Mutating an antibody Fv against the toxin RelE

The starting design is an antibody Fv that sits against the addiction module toxin RelE from Candidatus Peregrinibacteria, touching it with loops from both chains. Every structure and outcome here comes from a predictive model, and none from a binding experiment.

Target sequence: MPQLEFSRQFLKDVRKWRKSGQSMSLFNGFTGVIAHTWPPPKKYEPHILLGPFEGVWDVHLRQNWVLLLRFHAGIVRFLRMGTHADTILHLKHN

Starting design: VH: EVQLQQSGAELVRPGASVKLSCTASGFTIRNSVMHWVKQRPEQGLEWIGRINPRVDVTRYAPKFQDKATITADTSSNTAYLQLSSLTSEDTAVYYCTRSSVPNPGVMEYWGQGTTLTVSS VL: DIQMTQTTSSLSASLGDRVTISCRASQDINKNLNWYQQKPDGTVKLLIYYASRLQSGVPSRFSGSGSGTDYSLTISNLEQEDIATYFCQQSYDWHFTFGGGTKLEIK

This is the structural model for those sequences.
């Protein structure tokens, strides 16, 4: 069963998302699923990024609600959460 | 250059089925989300549905769930819209569109449209 | 489904004018709102995404704003080529919906 880790930046992203007034219910559902299953089910349209983001998974909770994850050695690490612009574009600079 | 080239105009009878095509150039539909949009002259734009070919996931607006079938053939770089049990309500222009997989809510490229006329 | 309302179905303006087109969502869509231009020949292109981000190749006289349920598209310094119908579209839900459109004419 995978273990879940949350990066410092991910926790900042969660606070930003909550300040916008958006519900966390879909995220809570997703964490419940992946606590017992990897890779994510197809309904989340998982996609492994290439190039500078090699090994990073892109998962969609809604059209523009993106999670960026890494899976290694039985650990799912949550890297980013937010819109496409707030997640994927920020990785290009780091 | 990115282009979406749609099949030509169709004239069909009520009760028939039709299959419209949309061939992409300048990008690979395997790495895209492809959408279909309907436009009747006095009813504006209606989103029909989309396909993510890489994971073979389709999504439909409830109104089109039993009317439309969206498929993709990645070897020919072509998306398809099949409409069944045609009625006069299906007379419209149909657009195919493309969005990126990471940003699927943004339909950045549009085809030229295909006119479908359903007439007895 | 999320209903998108453009209460103004058509408007006329003069070259050089500044016009604003409004769009209201039936619920909070968290800036997941796009604007499209449809020319009289049927050609459609994306203008604005995420409420306020300008698509590449779109003139800077187009701008978008809004949050929550209320959004607007502003066209400054109107040009002849801006004769078109403008549609808003929400991308918050998996099932997209469009506003009814606002037809812009130059008088």

Binder residues carry H: for the heavy chain or L: for the light, numbered sequentially along each chain; target residues have no prefix.

CDR-H2 surrounds the target's Glu45, with salt bridges from H:Arg50 and H:Arg59, a hydrogen bond from H:Asn52, and packing from H:Val55 and H:Val57. CDR-H3 lies against His47, His60, His84 and Ile88. In CDR-L3, L:Tyr92, L:Trp94 and L:Phe96 cover Arg62 and Gln63, while in CDR-L1, L:Asn30 touches Gln22 and L:Asn32 hydrogen-bonds to Asn64. Each variant is built on, and compared with, the best design so far, called the incumbent.

The first variant puts tyrosine in place of H:Gly105, and the modelled interaction gets stronger. The glycine only grazes Gln63, whereas the tyrosine packs against Asn64 and His84. Its neighbours adjust: H:Pro104 takes over from H:Asn103 against His84, and H:Pro102 loses a backbone hydrogen bond to His60. In this version of the loop, the added surface probably outweighs the losses. The variant becomes the incumbent.

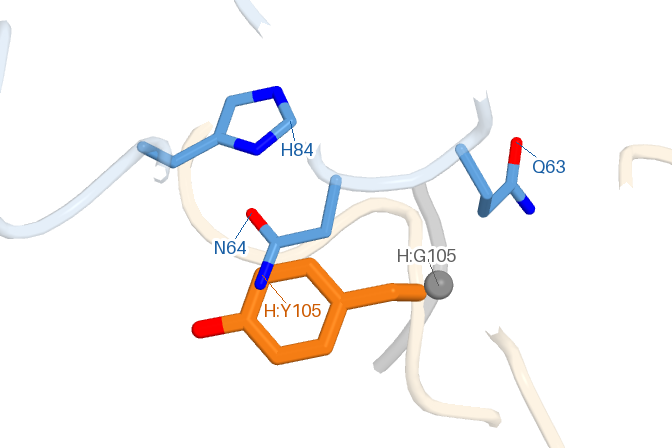
Tyrosine in place of H:Gly105 near Gln63, Asn64 and His84, with the old side chain gray, the new one orange and target residues blue. Each close-up shows one of several predicted models, with close polar atoms joined by dashes; the text counts only contacts that most of the models share.

Next come tyrosine in place of H:Val57, leucine in place of H:Tyr105 and tyrosine in place of L:Trp94. The calculation strongly disfavors the set and finds no reliable placement for the Fv. The original residues pack on Lys42 and Glu45, on Asn64 and His84, and on Glu45 and the stretch from His60 to Gln63, respectively. With all these patches disturbed, this variant cannot single out a cause.

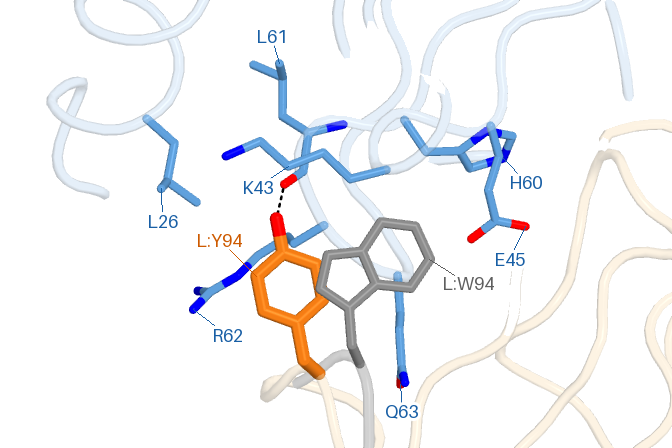
Tyrosine in place of L:Trp94, with Glu45 and His60 through Gln63 among the target residues drawn.

Tyrosine in place of L:Trp94, now alone, is predicted to impair binding severely. Again the model cannot settle on a pose, so this mutation would suffice to explain the previous result. Tryptophan's fused rings span Glu45, His60, Leu61, Arg62 and Gln63, and a smaller ring probably cannot cover the same ground. An aromatic swap is not always conservative.

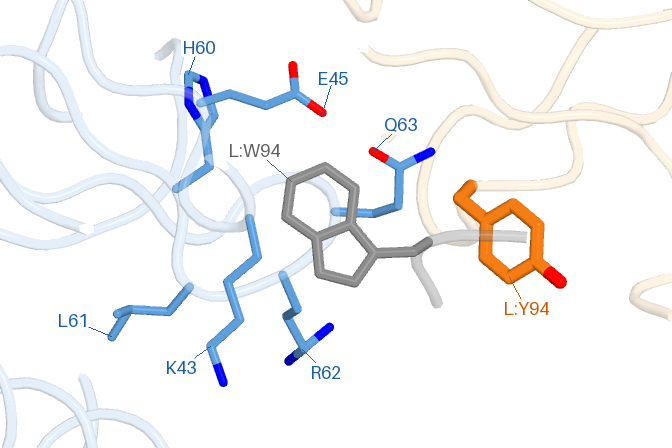
Tyrosine in place of L:Trp94 beside Lys43, Glu45 and His60 through Gln63.

With glutamate in place of H:Arg59, proline in place of L:Ser91 and tyrosine in place of L:Asp93, the Fv is far less likely to bind, by the model. No dependable pose emerges. The arginine pairs with Glu45 and hydrogen-bonds to the Lys43 backbone, so an acid here may turn attraction into repulsion. The light-chain residues only brush the target around Gln63, but proline could also distort their loop.

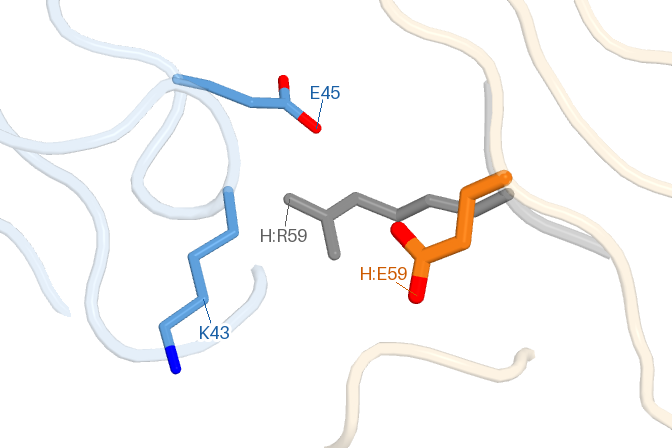
Glutamate in place of H:Arg59 near Lys43 and Glu45, with the variant laid onto the earlier design's pose.

The following variant has leucine in place of H:Val55, alanine in place of H:Pro102 and alanine in place of L:Tyr50. The modelled interface deteriorates. Leucine packs on Glu45 as valine does, and H:Ala102 remains at the fringe, near His84. Trimming L:Tyr50 removes its packing on Thr83, and H:Arg54 also leaves His47. These losses may account for the decline, despite some new packing elsewhere.

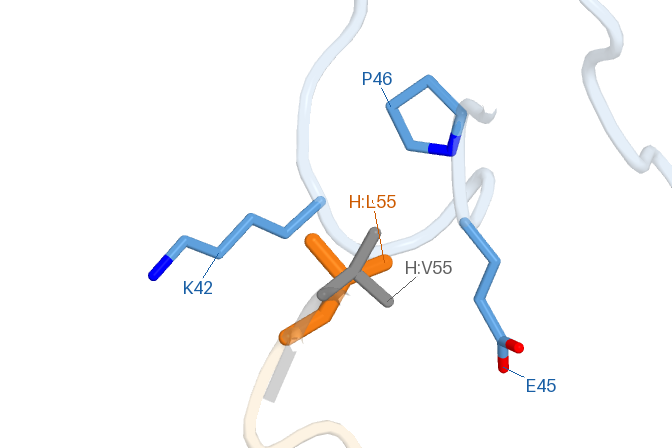
Leucine in place of H:Val55 beside Lys42, Glu45 and Pro46.

Combining alanine in place of H:Pro104, glycine in place of H:Tyr105 and phenylalanine in place of L:Tyr92 makes the modelled interaction weaker. Both heavy-chain positions give up His84 and merely skim Gln63, and the packing on Asn64 goes too. Phenylalanine rests on Gln22 and Arg62 but, lacking a hydroxyl, loses tyrosine's hydrogen bond to Arg62. Either kind of loss could contribute.

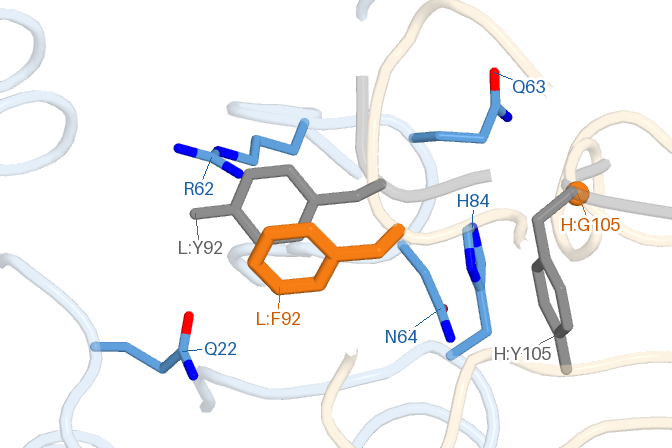
Phenylalanine in place of L:Tyr92 and glycine in place of H:Tyr105, with Gln22, Arg62, Gln63, Asn64 and His84.

Another variant brings aspartate in place of H:Asn103, aspartate in place of L:Tyr92 and asparagine in place of L:Phe96. Together they are predicted to improve binding greatly. L:Asp92 forms a salt bridge with Arg62, and L:Asn96 hydrogen-bonds to Gln63, where phenylalanine only packs. H:Asp103 hardly reaches His84. New hydrogen bonds also join the L:Asp93 backbone to Gln63 and L:Trp94 to the Leu61 backbone. This polar stretch seems to suit polar partners, though the credit cannot yet be divided. All three mutations pass into the new incumbent.

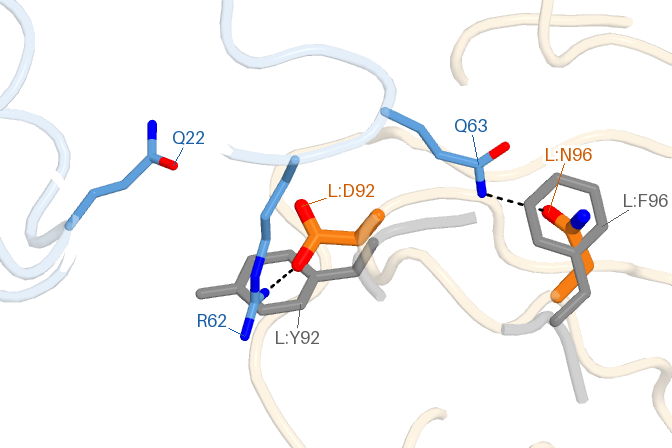
Aspartate in place of L:Tyr92 and asparagine in place of L:Phe96, with Gln22, Arg62 and Gln63.

Serine in place of H:Asn52, isoleucine in place of H:Arg59 and leucine in place of L:Asn30 come next, and the modelled interface deteriorates sharply. Serine keeps the hydrogen bond to Glu45, but isoleucine forfeits both the salt bridge and the bond to the Lys43 backbone. Leucine packs on Trp17 and Gln22 while losing the hydrogen bond to Gln22. Greasy side chains seem poor substitutes for these polar links, although no mutation is isolated.

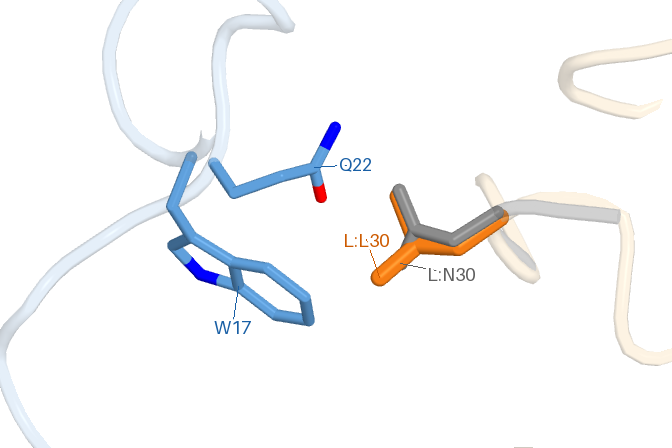
Leucine in place of L:Asn30 beside Trp17 and Gln22.

Leucine in place of L:Asn96 is heavily disfavored by the calculation. Leucine is similar in size and still packs on Gln63, but it cannot hydrogen-bond to it. The bond from L:Trp94 to the Leu61 backbone disappears as well. This single mutation suggests that the asparagine's amide matters both directly and by holding the loop in position.

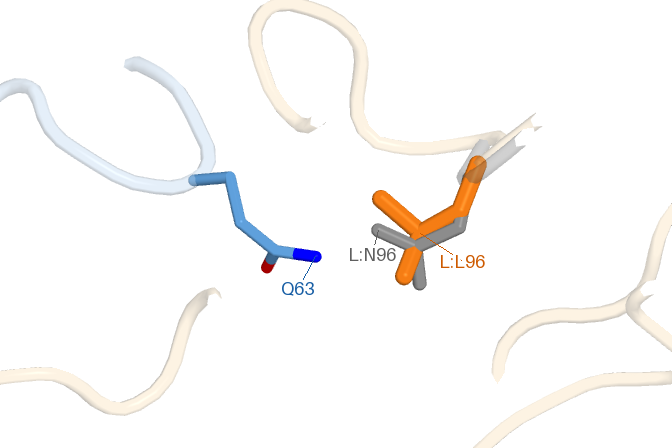
Leucine in place of L:Asn96 next to Gln63.

With histidine in place of L:Asn32, predicted binding is essentially unchanged. Histidine's ring nitrogens let it keep the hydrogen bond to Asn64, and the extra packing there brings no evident benefit. The incumbent retains asparagine.

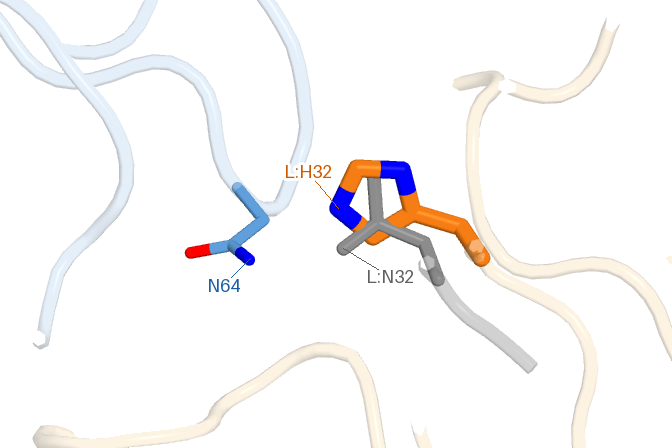
Histidine in place of L:Asn32 next to Asn64.

The next variant carries asparagine in place of H:Pro102, glutamine in place of L:Ser91 and glycine in place of L:Trp94. By the model, it is much less likely to bind. Its position on the target is uncertain, so new contacts cannot be read. The proline touches Leu89 and the serine brushes Gln63, but the likeliest cause is removal of the broad tryptophan side chain, for which even tyrosine cannot stand in.

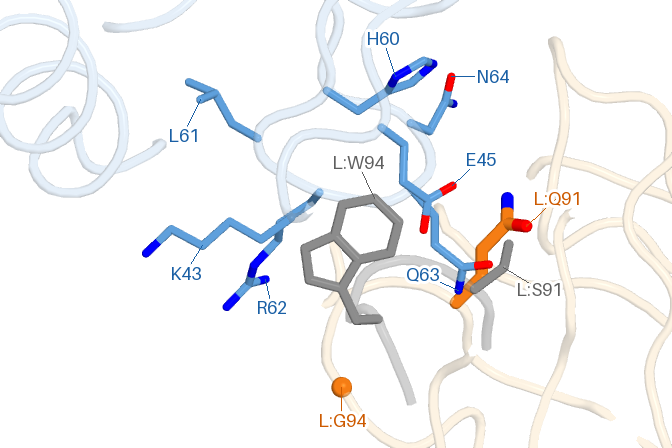
Glycine in place of L:Trp94 and glutamine in place of L:Ser91 near Glu45 and His60 through Asn64, with the variant laid onto the earlier design's pose.

Given tyrosine in place of H:Arg54, glycine in place of H:Tyr105 and tryptophan in place of L:Asn96, the modelled interaction gets much weaker. H:Tyr54 preserves the packing on His47, while glycine gives up Asn64 and His84. L:Trp96 leans on Gln63 without a hydrogen bond. The pose shifts, CDR-H3 picks up other contacts, and CDR-L3 loses its bonds to Leu61 and Gln63. The leucine result makes L:96 the leading suspect.

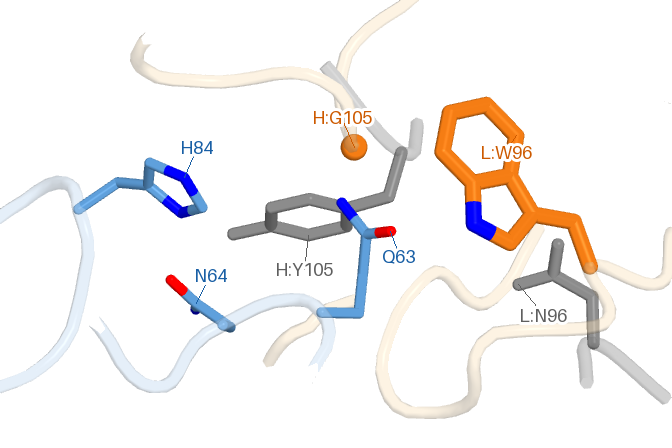
Glycine in place of H:Tyr105 and tryptophan in place of L:Asn96, with Gln63, Asn64 and His84.

Proline in place of H:Ser99, lysine in place of H:Val101 and glycine in place of H:Tyr105 follow, and the modelled interface improves. The mutated residues' own contacts do not explain this: neither H:99 nor H:101 steadily touches the target, before or after, and glycine surrenders tyrosine's contacts. Elsewhere, H:Asp103 now packs on Asn64, L:Asp28 hydrogen-bonds to Gln22, and the backbones of L:Asp92 and Gln63 bond, although L:Trp94 loses its bond to Leu61. A change in loop shape may be responsible. This variant takes over as incumbent, so the value of tyrosine at H:105 appears to depend on its surroundings.

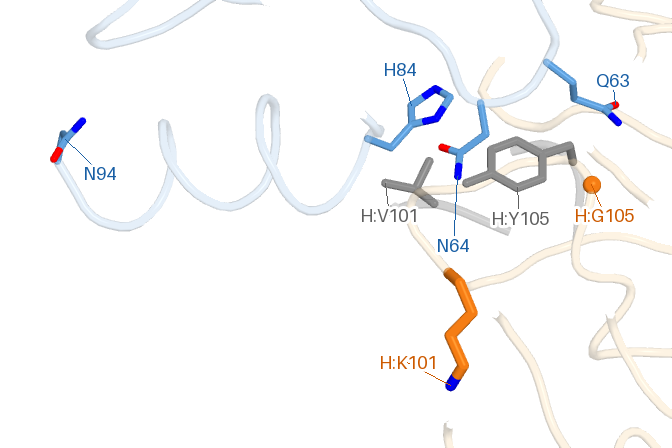
Glycine in place of H:Tyr105 and lysine in place of H:Val101, with the target's Gln63, Asn64, His84 and Asn94.

Isoleucine in place of L:Asn32 is predicted to impair binding. It packs on Asn64 but cannot make the hydrogen bond. Since histidine keeps that bond and is tolerated, polarity probably matters more here than exact shape.

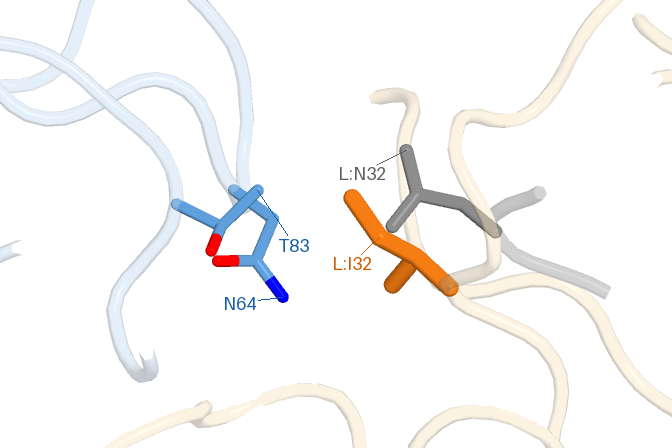
Isoleucine in place of L:Asn32 near Asn64 and Thr83.

A further variant uses tyrosine in place of H:Arg50, aspartate in place of H:Val57 and glutamine in place of L:Asp28. The calculation disfavors it by a wide margin. Tyrosine hydrogen-bonds to Glu45 but loses arginine's salt bridge and its bond to Gln63. Aspartate sets a negative charge beside Glu45, and glutamine drops the bond to Gln22. Poorer charge matching around Glu45 is a plausible cause, though the mutations are not tested separately.

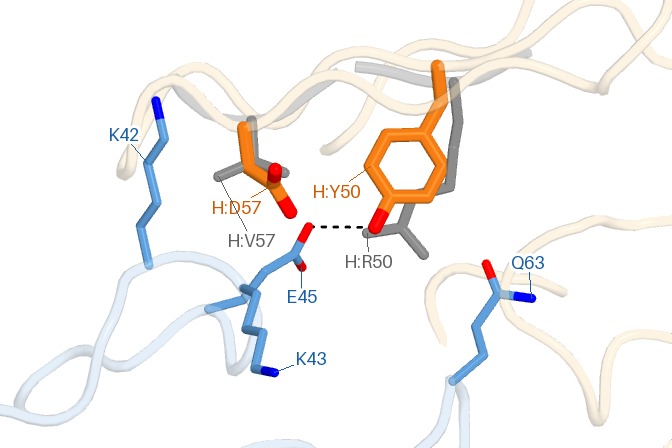
Aspartate in place of H:Val57 and tyrosine in place of H:Arg50, with Lys42, Lys43, Glu45 and Gln63.

Asparagine in place of L:Asp92 leaves the modelled interaction about as strong as before. Yet both L:92 and L:Asp93 lose their salt bridges to Arg62, and the backbone bond from L:92 to Gln63 goes too. The contacts do not explain this tolerance, which cautions against assuming that every salt bridge is needed. The incumbent keeps aspartate.

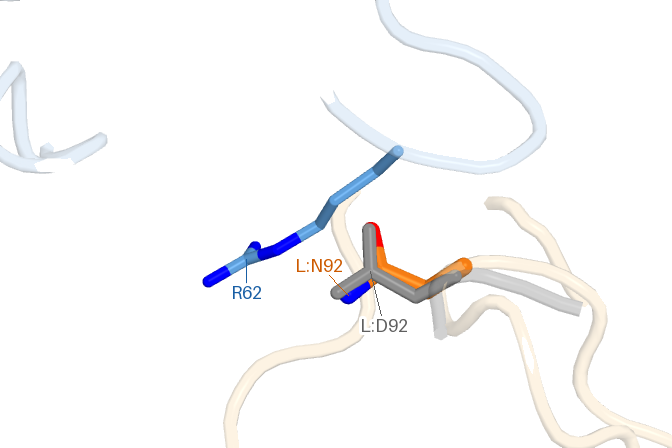
Asparagine in place of L:Asp92 next to Arg62.

That incumbent is the best design overall, and is predicted to bind far better than the start, with a confidently modelled interface. It differs by H:Pro99, H:Lys101, H:Asp103, L:Asp92 and L:Asn96; H:105 is glycine again.

Final design: VH: EVQLQQSGAELVRPGASVKLSCTASGFTIRNSVMHWVKQRPEQGLEWIGRINPRVDVTRYAPKFQDKATITADTSSNTAYLQLSSLTSEDTAVYYCTRPSKPDPGVMEYWGQGTTLTVSS VL: DIQMTQTTSSLSASLGDRVTISCRASQDINKNLNWYQQKPDGTVKLLIYYASRLQSGVPSRFSGSGSGTDYSLTISNLEQEDIATYFCQQSDDWHNTFGGGTKLEIK

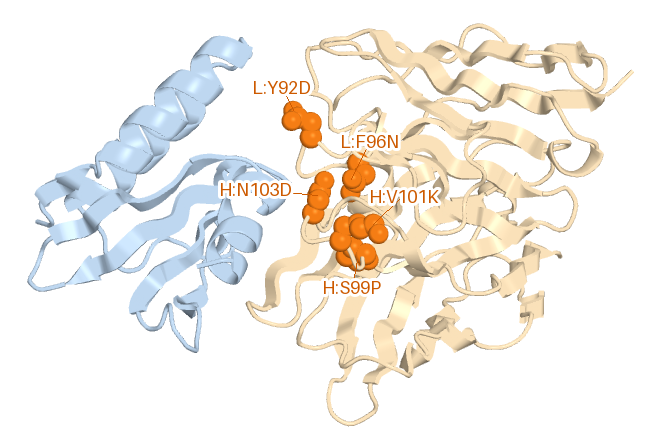
The final complex, with the target pale blue, the binder pale orange and side chains that differ from the start as orange spheres.

Against this target, the predictions favor a large aromatic anchor flanked by polar partners. The clearest preferences, each backed by a single mutation, are tryptophan at L:94 across Glu45 and His60 through Gln63, asparagine at L:96 to bond with Gln63, and a hydrogen-bonding residue such as asparagine or histidine at L:32 for Asn64. Grouped mutations suggest keeping H:Arg50 and H:Arg59 around Glu45. At L:92, facing Arg62, aspartate and asparagine serve about equally, while CDR-H3 near Asn64 and His84 is best judged as a whole loop. The calculations argue against shrinking the tryptophan, trading the hydrogen bonds to Gln63 or Asn64 for hydrophobic packing and, less certainly, placing acids beside Glu45.